Interviewer: The target is a Panacea domain-containing protein from Veillonella: MVKALEVAKYIVQEALHRESPVSNLKLQKLLYFVQGVSLALNNVPAFEDKIVAWKYGPVVEDVYYAYSMYGANDIIIPFEVDLDLAEELKDVVKLVLDELLEFSAIELVKETHVVGSPWSEVSLNDIISTDSIKKYFLEHYING

The starting minibinder is: DEEEREKLAERWERIDKSMREIEKKLEENEDDDDDSSGGRIRKRFIIIIKTALDKIMEKLEKMD

The predicted pose of the binder on its target:
């Protein structure tokens, strides 16, 4: 089980390689979707950290604070880090980026706010459980 | 290991069946609800899931 910050670093590096850097807000949404896909397809979380319901959607707090110096700006890290992530986890991240990186942070936020979503069913600042996320991804994205 | 492979294959079958049903529903609604960002994002999840299923099947083949 890995820390979400390691997954986040990989997302940031991949986004930069694709010439489509992400803001902190967009990074949080991509982390959420990576977690949901991993839970639904592999029955394991992509990272151990809890996801918390903030005003603009699900957030991993440690990752948010790690990149807070960028404010609303895109995260530009000029160095590459050799990340020791399982190949299966890297594959999930790449799949999510292949399809979702082109959407704006606001478009992704709107998707996390859909009626019935895990975010919509808890109070602000509550933990959004992995069970809720897994159930939603299975029912909404896989099973219909 | 063989037990783990069987569990992955069983999961693949359930997901693939569900994905085909989702694709059918999306094709039936293509003209009506395809302008929102939510609808576009949901369609991209179909691609994510199908690509992930293909990779699971490739992994199972390599374990043989």
């Amino acid at each position: 089980m890995v820390k979400a910050l390691e997954v986040a670093k990989y997302i940031v590096q991949e986004a930069l390689h694709r010439e489509s850097p992400v803001s902190n807000l967009k990074l949080q949404k991509l982390l959420y979707f990576v977690q949901g896909v991993s839970l639904a397809l592999n029955n394991v979380p992509a990272f151990e950290d809890k996801i918390v319901a903030w005003k603009y959607g699900p957030v991993v707090e440690d990752v948010y604070y790690a990149y807070s110096m960028y404010g609303a700006n895109d995260i530009i890290i000029p160095f590459e880090v050799d990340l020791d992530l399982a190949e299966e986890l890297k594959d999930v991240v790449k799949l999510v980026l292949d399809e979702l990186l082109e959407f704006s942070a606001i478009e992704l936020v709107k998707e996390t706010h859909v009626v019935g979503s895990p975010w919509s069913e808890v109070s602000l600042n509550d933990i959004i459980s992995t069970d809720s996320i897994k159930k939603y991804f299975l029912e909404h994205y896989i099973n219909g | 290991d063989e037990e783990e492979r069987e569990k992955l294959a069983e999961r693949w079958e359930r997901i693939d069946k569900s994905m085909r049903e989702i694709e059918k529903k999306l094709e039936e609604n293509e003209d009506d609800d395809d302008d929102s960002s939510g609808g576009r994002i949901r369609k991209r999840f179909i691609i994510i899931i199908k690509t992930a299923l293909d990779k699971i099947m490739e992994k199972l083949e390599k374990m043989d």

All structures and binding outcomes here are computed predictions, not measurements.

What does Lys25→Arg + Ile48→Val + Lys59→Leu do to the binder?

Designer: It is predicted to weaken binding. The edits span both binder helices, but neither version docks convincingly, so contacts cannot explain why. The starting design remains the parent.

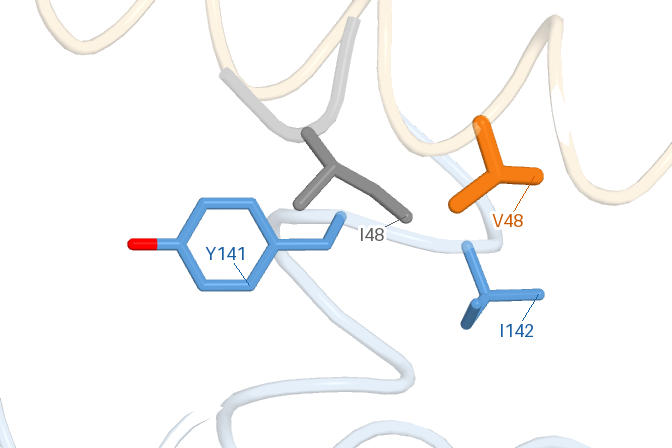
Ile48→Val near target Tyr141 and Ile142, with the old binder overlaid on the new pose (old side chain gray, new orange, target blue). Only one of the repeated predictions is pictured each time, with dashes for its possible hydrogen bonds; the description keeps to bonds found in a majority of the models.

Interviewer: And Lys59→Arg alone?

Designer: Predicted binding is stronger, and this becomes the parent. The binder now takes a defined position, with Arg59 on its second helix forming a salt bridge to target Glu88. Arginine's longer reach and broad charged group may suit that carboxylate better.

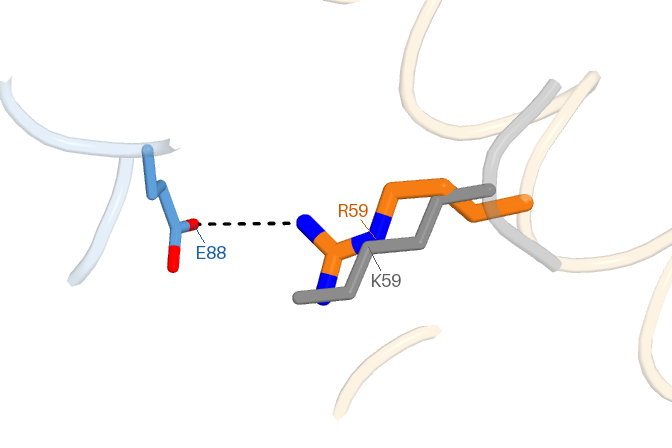
Lys59→Arg with target Glu88.

Interviewer: What about Ile22→Val + Arg42→Asp + Ile47→Lys?

Designer: Predicted affinity is far lower, and the placement becomes uncertain. In the parent, Ile22 touches target Ile142, Ile47 touches target Glu99, and Arg42 lies against target His140 and Tyr141, hydrogen-bonding to the histidine's backbone. Any of the edits could contribute.

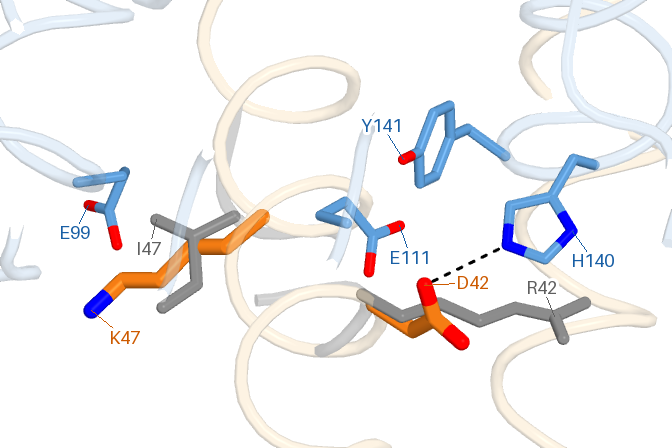
Arg42→Asp + Ile47→Lys with target Glu99, Glu111, His140 and Tyr141.

Interviewer: How does Ile41→Leu + Thr51→Arg fare?

Designer: It is a poorer predicted binder, without a reliable pose. The parent's Ile41 rests against target Phe103 and Glu111, and its Thr51 against target Leu95. Shape and charge change together, so their effects are entangled.

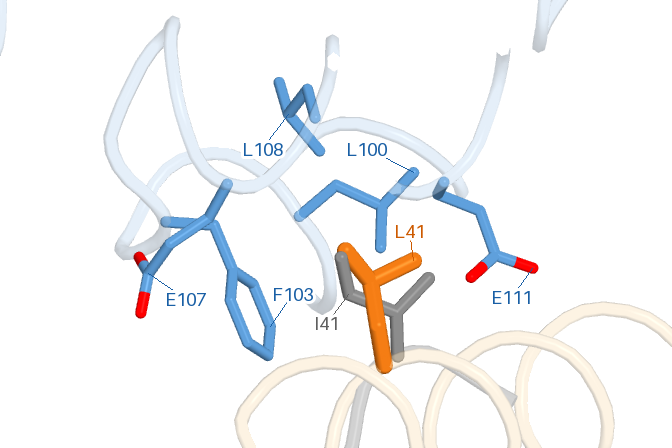
Ile41→Leu with target Phe103, Leu108 and Glu111.

Interviewer: What happens with Arg44→Lys?

Designer: Predicted binding is weaker, and the docking is unsettled. Binder Arg44 lies along target Glu99 and Phe103 while forming salt bridges to Glu99 and Glu102. Lysine keeps the charge, so arginine's flat, branched tip probably matters for spanning both acids.

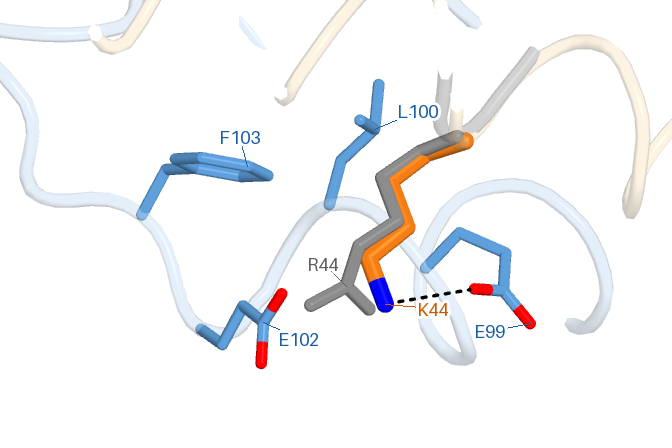
Arg44→Lys with target Glu99, Glu102 and Phe103.

Interviewer: And Ile15→Ala + Arg40→Lys + Arg42→Lys?

Designer: That is predicted to diminish binding, leaving no clear pose. The parent's Ile15 covers target Leu41, its Arg40 meets target Phe103 and pairs with Glu107, and its Arg42 engages target His140. Alanine may lose hydrophobic coverage, and the lysines may lose hydrogen-bonding geometry.

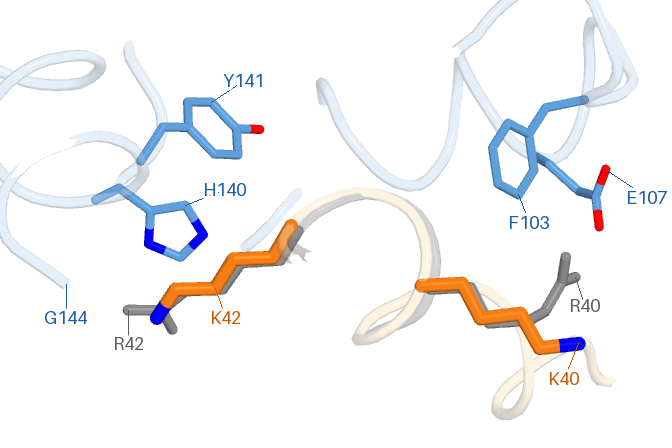
Arg40→Lys + Arg42→Lys with target Phe103, Glu107, His140 and Tyr141.

Interviewer: What does Arg42→Asp do by itself?

Designer: It gives a far poorer predicted binder that cannot be placed reliably. Short, negative aspartate presumably can neither donate arginine's hydrogen bond to the target's His140 backbone nor stretch along Tyr141.

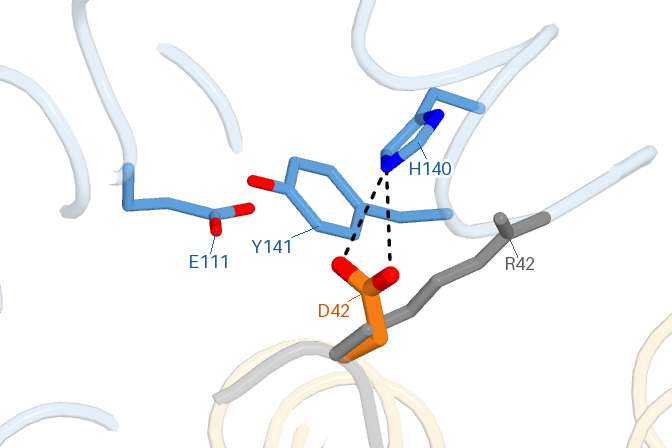
Arg42→Asp with target Glu111, His140 and Tyr141.

Interviewer: How about Arg11→Thr + Arg42→Lys + Arg44→Phe?

Designer: Predicted binding is much weaker, with the pose unresolved. The parent's Arg11 hydrogen-bonds to target Asn42 and pairs with Glu88. Threonine cannot form that salt bridge, nor can phenylalanine replace those to target Glu99 and Glu102, so several polar losses may combine.

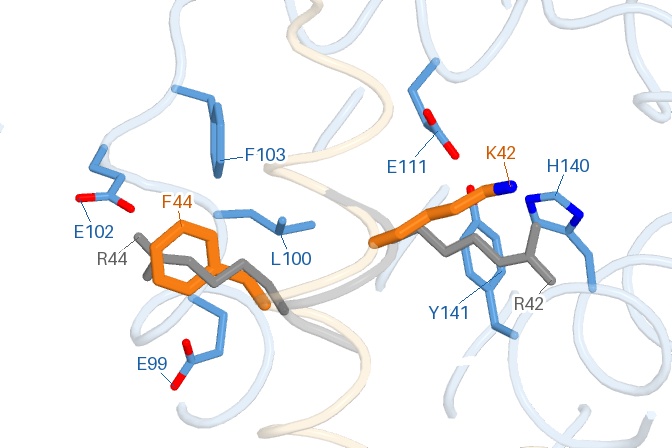
Arg42→Lys + Arg44→Phe with target Glu99, Glu102, His140 and Tyr141.

Interviewer: And Arg40→Glu + Arg59→Met?

Designer: Predicted affinity is much lower, and no dependable pose emerges. These arginines pair with target Glu107 and Glu88, respectively. Both positive charges disappear, and the new glutamate may repel the acidic surface.

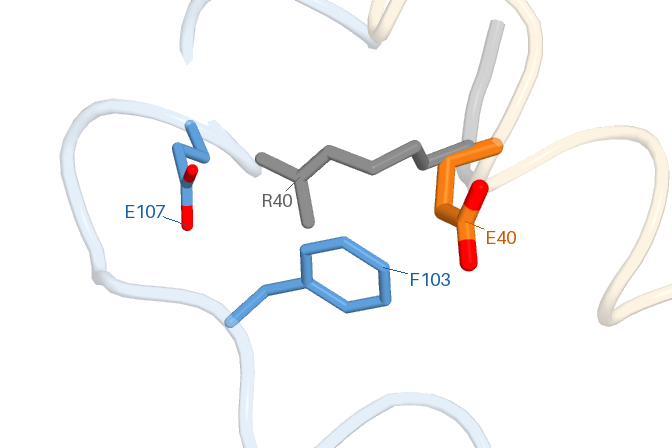
Arg40→Glu with target Phe103 and Glu107.

Interviewer: What about Ile41→Leu alone?

Designer: It is predicted to weaken binding and leaves the docking in doubt. The two side chains are the same size, so isoleucine's branching probably fits better against target Phe103 and Glu111.

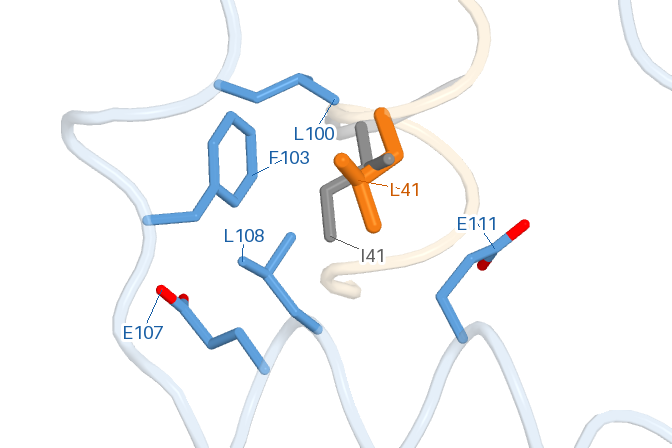
Ile41→Leu with target Leu100, Phe103 and Glu111.

Interviewer: What comes of Ile22→Val + Phe45→Ile + Ile49→Leu?

Designer: This is a far better predicted binder and the new parent. Binder Ile45 keeps phenylalanine's contacts with target Phe33, Leu100 and Tyr141 but gives up Val37 and Phe137. Binder residue 49, previously against target Ile142, now also reaches Val37, Leu41 and Tyr141. Binder Val22 only grazes the target's C-terminal end.

The smaller residue 45 may let its neighbor settle onto this hydrophobic patch, though no edit is isolated. Elsewhere, binder Arg11 leaves target Asn42 and Glu88, and binder Arg11 and Trp12 hydrogen-bond to the target backbone at Ala40 and Leu41.

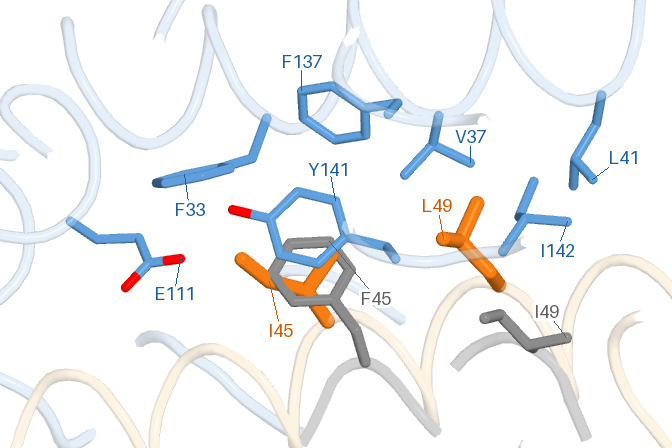
Phe45→Ile + Ile49→Leu with target Phe33, Val37, Leu41, Tyr141 and Ile142.

Interviewer: And Arg11→Trp + Ile15→Ala + Ser37→Arg?

Designer: Predicted binding is far weaker, without a trustworthy pose. The parent's Arg11 bonds to target Ala40, its Ile15 covers target Leu41 and Ile142, and its Ser37 touches target Glu107. Disturbing the first helix's contacts is one plausible cause.

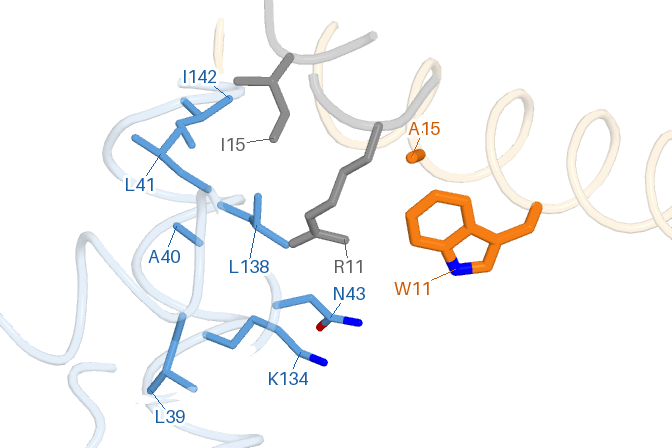
Arg11→Trp + Ile15→Ala overlaid on the parent's pose, with target Ala40, Leu41, Asn43 and Ile142.

Interviewer: How does Ile48→Leu + Lys55→Asn do?

Designer: It is predicted to diminish binding sharply. Binder residue 48 trades target Leu95 for Val37, while residue 55 brushes target Leu95 instead of Asp91. Binder Arg11 and Trp12 lose their hydrogen bonds, although the first helix gains contacts farther along. These changes do not clearly explain so large a drop.

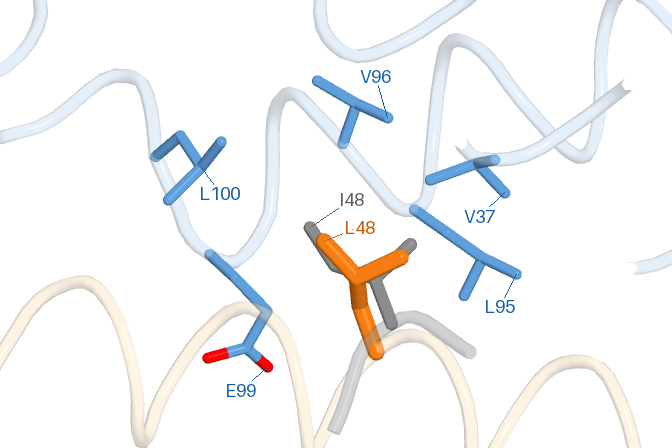
Ile48→Leu with target Val37, Leu95, Val96 and Leu100.

Interviewer: What about Glu21→Lys + Ser37→Leu + Thr51→Arg?

Designer: Predicted affinity is higher, so this becomes the parent. Where serine touches only target Glu107, leucine also reaches Phe103 and Lys110. Binder Arg51 retains threonine's contact with target Leu95 and adds a salt bridge to Glu99. Either gain could help; binder residue 21 has no consistent contact before or after.

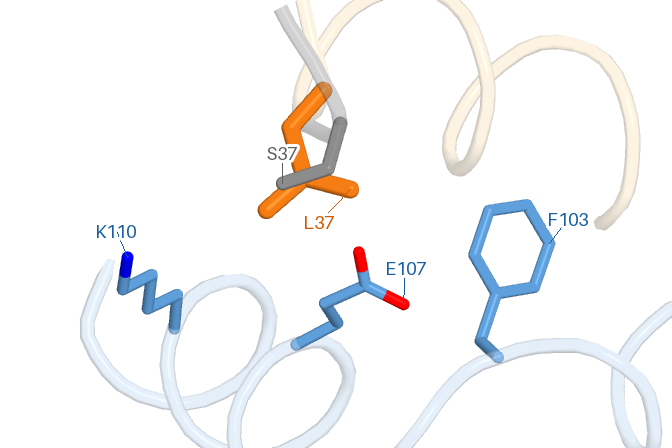
Ser37→Leu with target Phe103, Glu107 and Lys110.

Interviewer: And Ser18→Met + Ile46→Leu?

Designer: The pair is predicted to boost binding and is carried forward. Serine only skims target Ile142 and Asn143, whereas methionine lies across Leu41 and Ile142. Binder Lys21 and Val22 also meet target Ile142, and binder Lys25 hydrogen-bonds to the target's Gly144 backbone. These gains may outweigh residue 46's looser contact with target Tyr141 and the lost hydrogen bonds from binder Arg11 and Trp12.

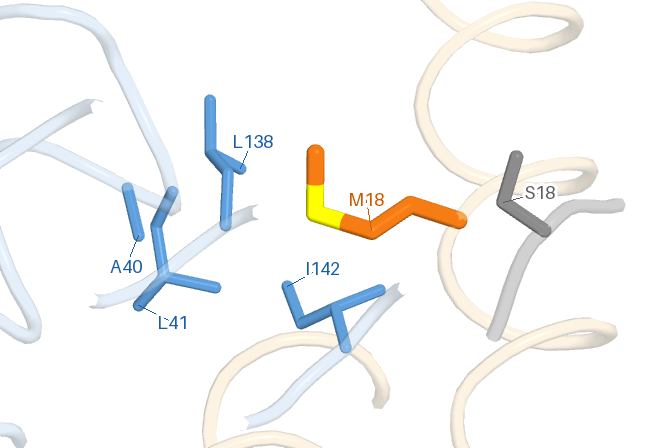
Ser18→Met near target Leu41 and Ile142, with the old binder overlaid on the new pose.

Interviewer: What does Arg44→Ile + Ile48→Leu do?

Designer: Predicted binding is weaker, and the binder shifts. Its residue 44 loses the salt bridges to target Glu99 and Glu102 and takes over the largely hydrophobic site that binder Ile48 occupies in the parent. Leu48 moves onto target Leu41, Val92 and Leu95. The new packing apparently fails to compensate.

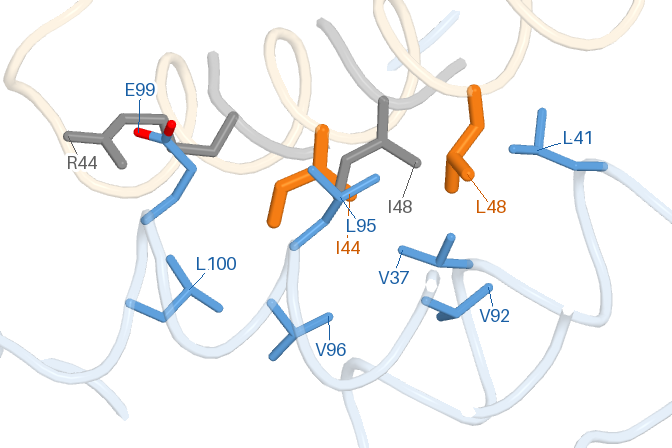
Arg44→Ile + Ile48→Leu near target Val37, Leu41, Leu95 and Glu99, with the old binder overlaid on the new pose.

Interviewer: And Gly38→Gln?

Designer: Predicted affinity is essentially unchanged, so the parent stays. Glycine brushes target Glu111, while glutamine reaches Val114, a contact that seems to add little.

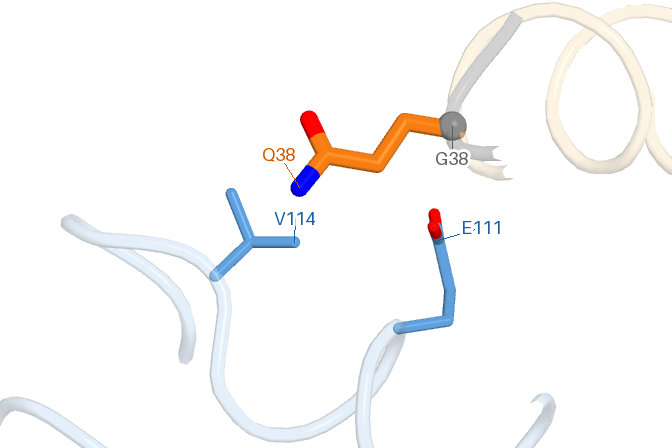
Gly38→Gln with target Glu111 and Val114.

Interviewer: Which design is best overall?

Designer: The one carrying Ser18→Met + Glu21→Lys + Ile22→Val + Ser37→Leu + Phe45→Ile + Ile46→Leu + Ile49→Leu + Thr51→Arg + Lys59→Arg. It is a far better predicted binder than the start, with a confidently modelled interface.

Its sequence is: DEEEREKLAERWERIDKMMRKVEKKLEENEDDDDDSLGGRIRKRILIILKRALDKIMERLEKMD

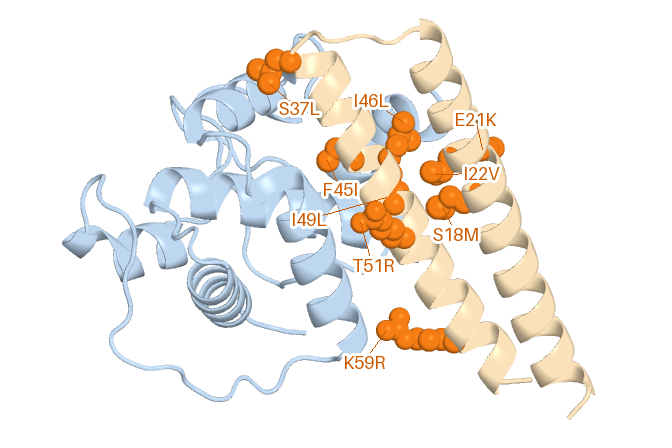
The final complex, with the target pale blue, the binder pale orange and side chains differing from the start as orange spheres.

Interviewer: What does this target want from a binder?

Designer: The predictions favor an aliphatic core bordered by arginines, mostly on the binder's second helix. Its Ile45, Ile48 and Leu49 cover the target patch around Phe33, Val37, Leu100 and Tyr141, while its Leu37 and Ile41 meet target Phe103. From the first helix, Met18 covers target Leu41 and Ile142.

Around that core, they favor binder Arg44 and Arg51 beside target Glu99, binder Arg59 near target Glu88 and Asp91, its final salt-bridge partner, and binder Arg42 against target Tyr141. Among the gains, only Lys59→Arg is isolated.

The predictions disfavor Arg42→Asp and even the conservative Arg44→Lys and Ile41→Leu. Ile15→Ala and replacements of binder Arg40 or Ile48 also merit caution, though that evidence comes only from combined edits.